# Fitting a helical minibinder to a staphylococcal ribosomal protein

The target, a ribosomal protein from Staphylococcus gallinarum or possibly one domain of it, posed a mixed chemical problem. Its site combined a hydrophobic patch of phenylalanine, leucine and isoleucine with basic side chains and polar loop residues. A binder had to cover the greasy surface while leaving the polar groups either paired or open to water.

Target sequence: MNKDQIINFLGLAMRAGKVKTGESVILNDLKKNKLKFVIVASDASENTTKVIKNKCDSNRVPMRIFASRVELGQALGKSERVNIGIYRSRFC

Starting design, a 67-residue minibinder with two helices: MTKKEFKKIFKKLIKQMDKSLKELEELRKKGEGSEEYERALEKFIKTFELLIELYQEFQEEEEEEEE

Folding the sequences together gives this model.
Amino acid sequence: MNKDQIINFLGLAMRAGKVKTGESVILNDLKKNKLKFVIVASDASENTTKVIKNKCDSNRVPMRIFASRVELGQALGKSERVNIGIYRSRFC
Amino acid sequence: MTKKEFKKIFKKLIKQMDKSLKELEELRKKGEGSEEYERALEKFIKTFELLIELYQEFQEEEEEEEE
């Protein structure tokens, strides 16, 4: 299924060192222009989604809603995750 | 955009992702710190964002139910 393939690609990005999770880490790194985009789980709370969206908007970083918190956690080999930062290449 | 058009574009992006993965695997053997590897990784991440954006805009059902 297409969703499963996207989730697999997330796991590969994690192994390449281009993924971090955690609201504090992501909010901090957004200010440093390190992020290409942010994924927020579709079942994240309204408050979590709003906080992340506002910070992404302020720093002109796209926010994408994708998958459930369980699916995101499984892709990273971790427990449930509601927010995921996807990082830029150093040379771009 | 129709459901069929979304599916065609989505499949094309999946193929691009698979190609990018093969390139990354070959370049990893030569060294993960190389400029070539980082550029290939950037292409992978750019395509990955487009794929998620398209999926988000087109809320495709994971399974089709028969009536």

Every structure and outcome described here came from a computer's prediction of the interface, and none was measured at the bench. Each mutant was built on the running best and compared with it.

## The second helix against the hydrophobic patch and its rim

F48L increased predicted affinity over the starting design. On the binder's second helix, Phe48 had rested against the target's Phe9, Leu10 and Phe37, and leucine reached the same residues. Elsewhere, binder Ile14 gained contact with target Phe9, binder Ile45 met target Ile86, and binder Glu42 formed a hydrogen bond to the backbone of target Ser89. The smaller side chain may have let its neighbours settle closer. This mutant became the running best.

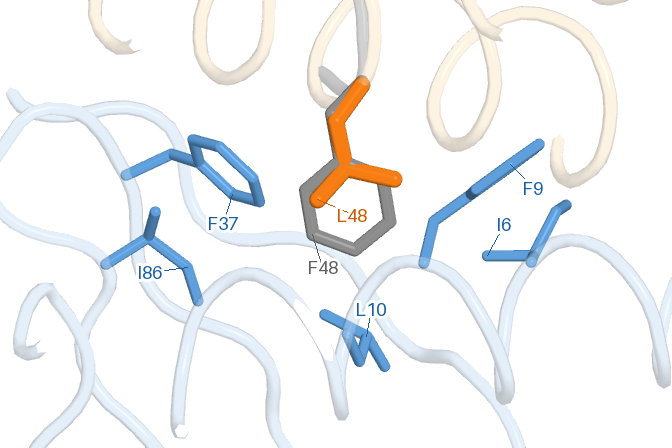
F48L, with the old side chain in gray, the new one in orange, and target residues including Phe9, Leu10 and Phe37 in blue. Here and below, any dashes link polar atoms that lie close in one sampled model; only those that persist from model to model count as bonds in the text.

E42D+I45L+E66A was also expected to help, and all three substitutions were carried forward. Asp42 made a new salt bridge with target Lys36 and lay against target Cys92. Leu45 kept isoleucine's contacts with the target's Lys18, Lys36 and Ile86, position 66 had no lasting contact in either form, and binder Phe44 lost touch with target Ala13. The new charge pair was a plausible contributor, although no substitution was tested alone.

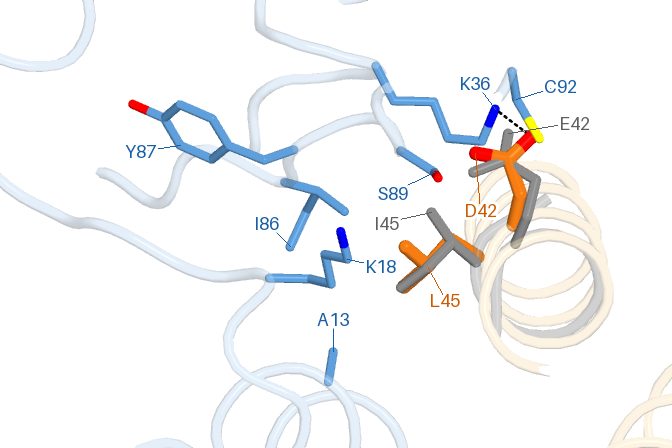
E42D and I45L near target Lys18, Lys36, Ile86, Ser89 and Cys92.

## The target's amino-terminal helix and neighbouring strands

F6Y was expected to enhance affinity and joined the running best. On the binder's first helix, Phe6 had only grazed target Asn2, whereas tyrosine formed a hydrogen bond with it. The added hydroxyl probably suited this polar edge by giving the amide a partner. Binder Lys46 also came into contact with target Lys36.

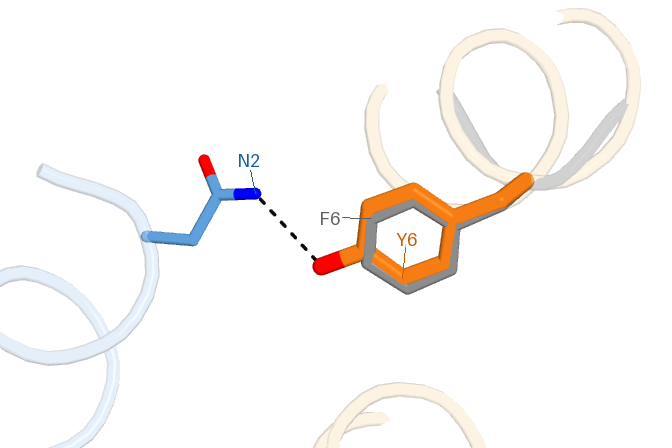
F6Y beside target Asn2.

I52T left predicted affinity about the same and was not kept. Binder Ile52 had nestled among the target's Ile6, Phe37, Ile39, Arg64 and Phe66, while the smaller, more polar threonine reached only Arg64. New contacts from binder Phe44 to target Ala13 and from binder Leu48 to target Phe37 may have offset the loss.

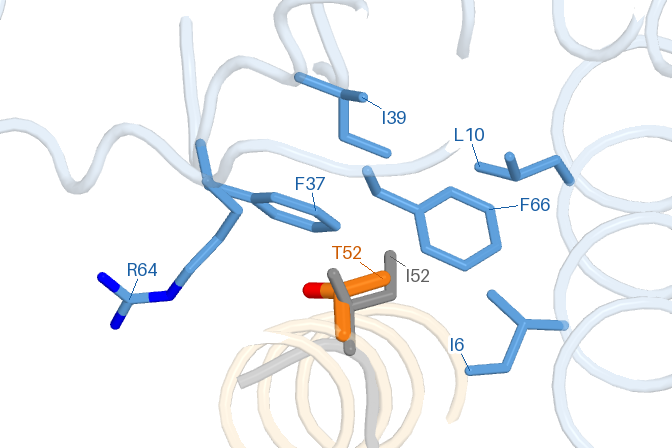
I52T among target Ile6, Phe37, Ile39, Arg64 and Phe66.

K46T was expected neither to help nor to hurt, so lysine stayed. Binder Lys46 had leaned on target Lys36, and threonine hydrogen-bonded to it instead. Such a bond competes with water, which could explain the even trade.

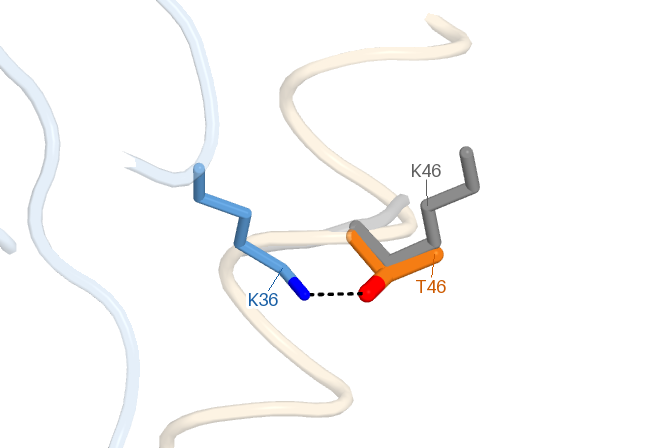
K46T beside target Lys36.

With F10Y+Y37W+E53W, predicted affinity decreased, and the mutant was dropped. Tyr10 still touched target Asn2 and added a hydrogen bond to target Gln5, while binder position 37 had no stable contact before or after. Trp53 lay against target Arg64 but could not reproduce glutamate's salt bridge. The first helix also lost packing, as binder Ile14 left target Gln5 and Phe9, and binder Leu21 left target Leu12. Those losses may have outweighed the new bond, but no single substitution could be blamed.

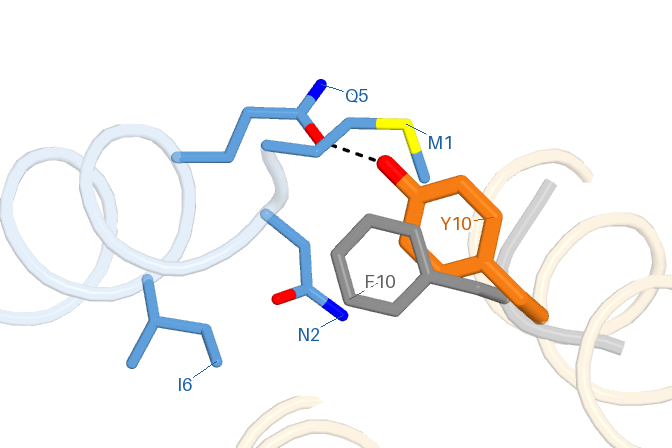
F10Y near target Met1, Asn2, Gln5 and Ile6.

E53K made little difference to predicted affinity and was set aside. Lys53 still lay along target Arg64, but the salt bridge gave way to two positive charges close together. Tolerance of this reversal suggested that the bridge contributed little, and that its loss alone did not explain the previous mutant.

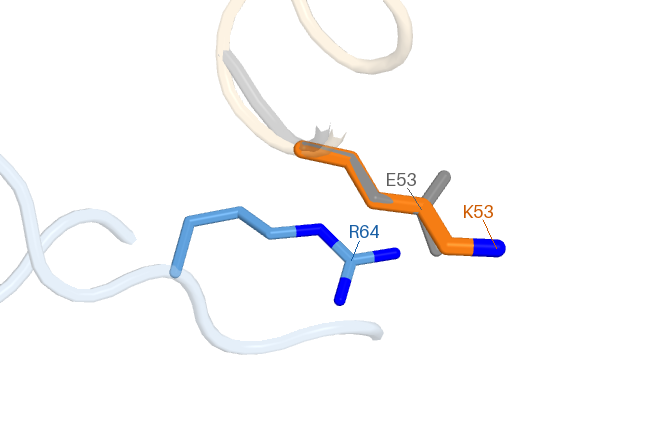
E53K beside target Arg64.

## Along the second helix, from the target's loops to its strands

The E38W mutant was expected to be a weaker binder and was discarded. Near the start of the second helix, Glu38 had formed a salt bridge with target Lys18, hydrogen-bonded to target Ser89 and rested on target Phe91. Tryptophan kept a backbone hydrogen bond to Ser89 and lay against Ser89 and Arg90, but gave up Lys18 and Phe91. Binder Asp42 gained a hydrogen bond to Ser89 while losing target Lys36 and Cys92, and binder Leu41 left target Ala16. A bulky ring apparently could not replace the network of charge pairs.

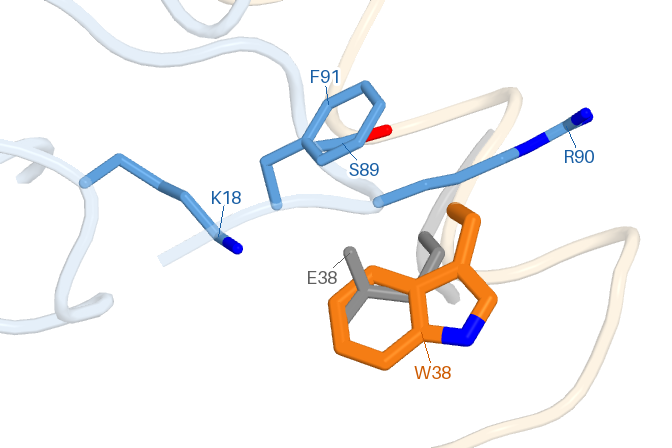
E38W near target Lys18, Ser89, Arg90 and Phe91.

Predicted affinity held steady with I9M+D18S+I52T, which was not adopted. On the binder's first helix, position 9 made no lasting contact in either form, and Ser18 lost aspartate's faint touch on target Phe9. Thr52 again retained only target Arg64, and binder Phe44 and Leu48 made the same gains as with I52T alone, although Phe44 lost target Leu12. The hydrophobic patch again seemed able to redistribute its packing.

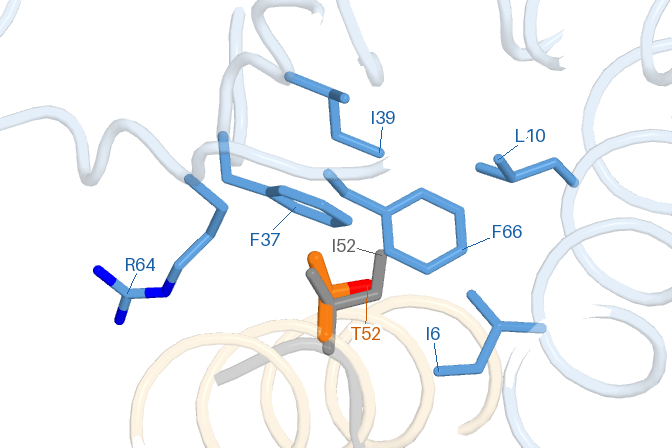
I52T, as part of I9M+D18S+I52T, among target Ile6, Phe37, Ile39, Arg64 and Phe66.

D42T+E49M+Y55Q was expected to reduce affinity sharply and was rejected. Thr42 stayed in touch with target Ser89 and Cys92 but lost the salt bridge to Lys36. Met49 kept target Phe37 while losing Pro62 and the salt bridge to Arg64. Binder Tyr55 had covered the target's Asn2, Lys3, Ile6 and Phe66, whereas glutamine reached only Ile6 and Phe66. The loss of acidic groups, of the broad aromatic ring, or of both could have been responsible.

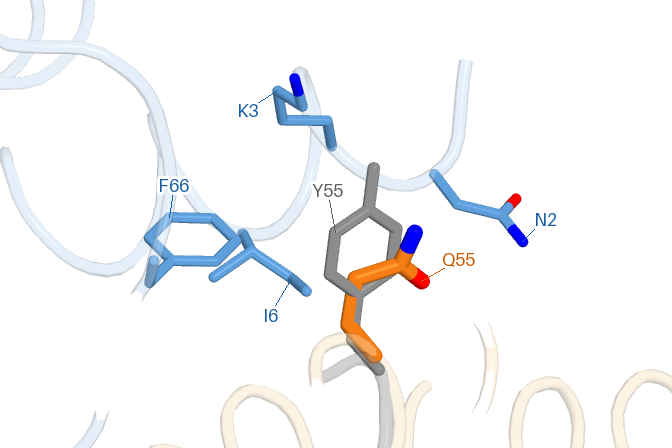
Y55Q near target Asn2, Lys3, Ile6 and Phe66.

E49L brought no appreciable change in predicted affinity, and glutamate was retained. Leucine lay against the target's Phe37, Pro62 and Arg64 without a salt bridge. Binder Leu48 took over from Ile52 on target Phe37, and binder Asp42 lost its hydrogen bond to the backbone of target Ser89. Nonpolar packing seemed an adequate replacement for charge at position 49.

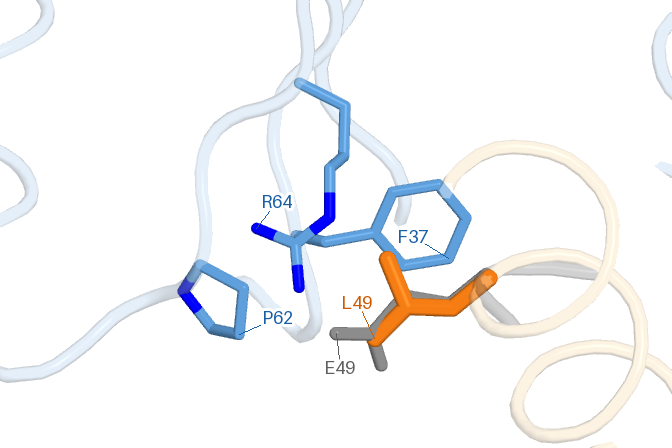
E49L near target Phe37, Pro62 and Arg64.

## Around the binder's turn and the edges of the site

E26K was predicted to be neutral and was not carried forward. Neither side chain at this first-helix position made sustained contact with the target, which probably explained why its charge mattered little.

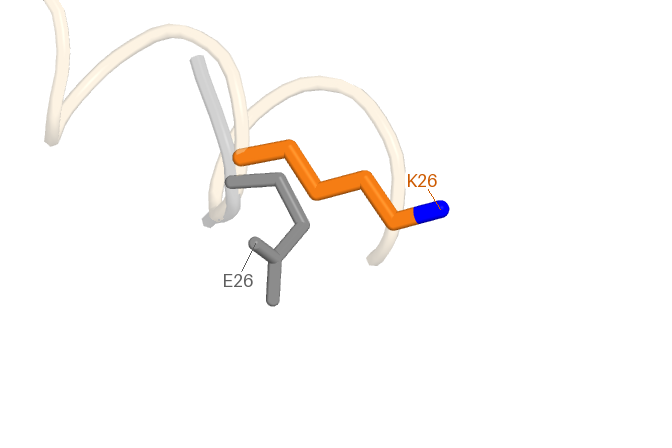
E26K, with no target residue near enough to be drawn.

E38K was expected to hurt, so the running best stood. Lysine preserved only the backbone hydrogen bond to target Ser89 and could not pair with the positively charged target Lys18. Binder Asp42 again lost target Lys36 and Cys92, and binder Phe44 left target Leu12, although binder Leu48 gained target Phe37. Together with E38W, this suggested that Glu38 both paired with Lys18 and helped to position Asp42.

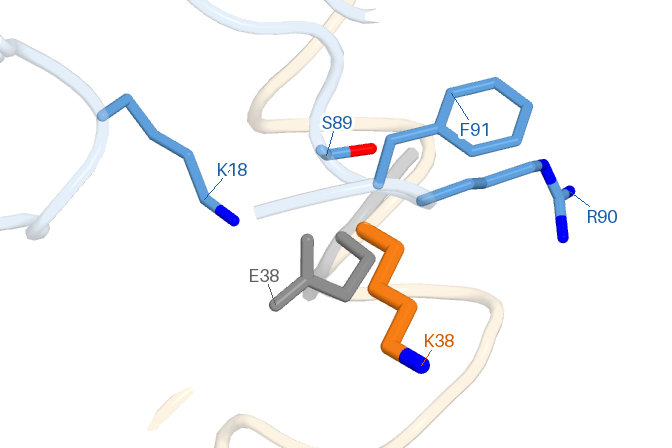
E38K near target Lys18, Ser89, Arg90 and Phe91.

S34N+E35D+E53D decreased predicted affinity and was not kept. In the binder's connecting loop, Asn34 lost serine's slight contact with target Phe91, and the shorter Asp35 no longer reached that ring as Glu35 had. Asp53 preserved the salt bridge with target Arg64, while binder Asp42 lost target Cys92. The contacts pointed to poorer coverage of the target's carboxy-terminal loop, without isolating a cause.

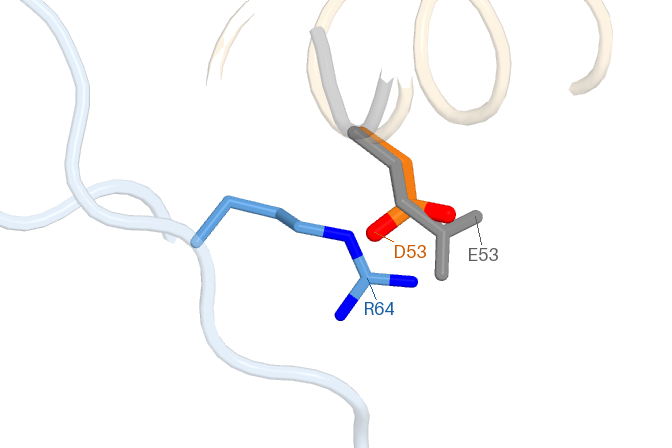
E53D beside target Arg64.

After R39K, predicted affinity was essentially unchanged, and arginine stayed. Binder Arg39 had merely brushed target Ser89 and Cys92, and lysine brushed Ser89 alone. The swap preserved the charge and probably had little to disturb.

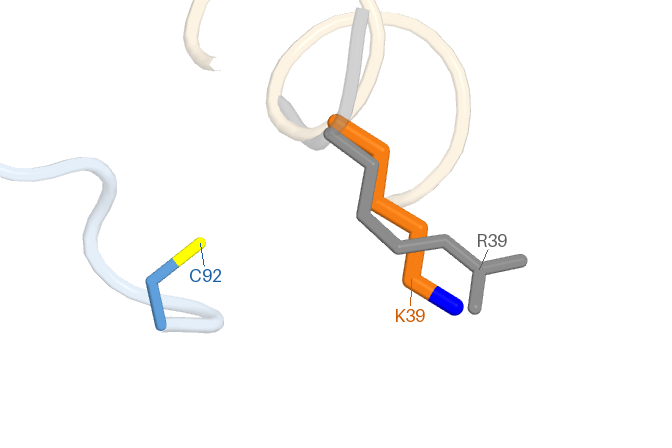
R39K near target Cys92.

E35V+E49D+Y55L was expected to be a much weaker binder and was discarded. Val35 lost target Phe91 and only skimmed Arg90. Asp49 kept target Phe37 and the Arg64 salt bridge but lost Pro62, and Leu55 no longer reached target Phe66. The whole binder shifted, bringing its Asp18, Glu32 and Tyr37 to the target's Phe9, Ser89 and Ala16, respectively. Meanwhile, binder Glu38 parted from target Lys18 and Phe91, and binder Ile14 from target Gln5. Both large predicted losses involved replacing Tyr55, which hinted at a role for its ring, but both mutants also changed position 49 and another residue.

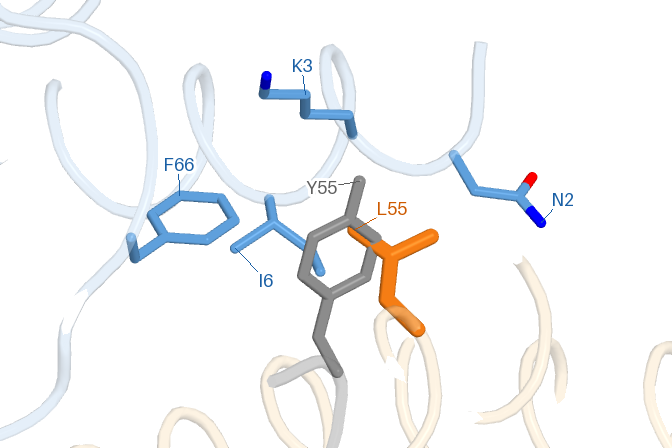
Y55L near target Asn2, Lys3, Ile6 and Phe66.

## The interface as a whole

The best design overall carried F6Y+E42D+I45L+F48L+E66A. It was expected to be a far stronger binder than the starting design, and its interface was modelled with confidence.

Final sequence: MTKKEYKKIFKKLIKQMDKSLKELEELRKKGEGSEEYERALDKFLKTLELLIELYQEFQEEEEEEAE

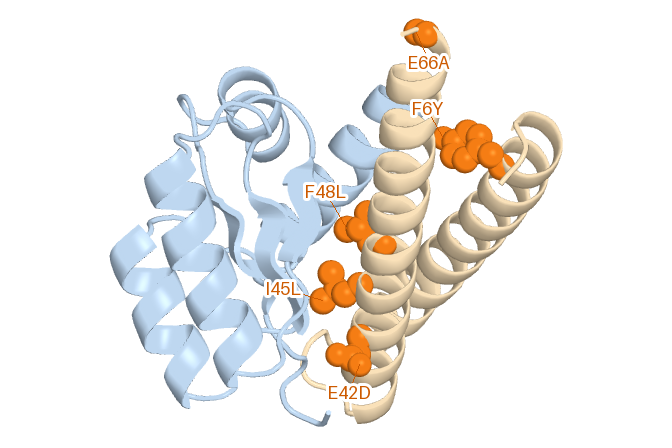
The final complex, with the target in pale blue, the binder in pale orange and the side chains that differ from the start as orange spheres.

The predictions favored a hydrophobic binder face, with Ile14, Met17, Leu21, Phe44, Leu48, Leu51 and Ile52 covering the patch around the target's Ile6, Phe9, Leu12 and Phe37. Leucine was preferred to phenylalanine at binder position 48, and position 52 tolerated threonine. Near the target's amino terminus, they favored a hydrogen-bonding tyrosine at binder position 6 and, less certainly, keeping the aromatic Tyr55.

At the basic rim, they favored binder Glu38 opposite target Lys18 and, on evidence from combined substitutions, binder Asp42 and Leu45 beside target Lys36. Negative charge seemed optional at either binder position 49 or 53, near target Arg64. The changes to avoid were a bulky aromatic or positive residue at position 38 and, more tentatively, combinations that shortened Glu35, removed the Tyr55 ring or loosened the packing of the first helix.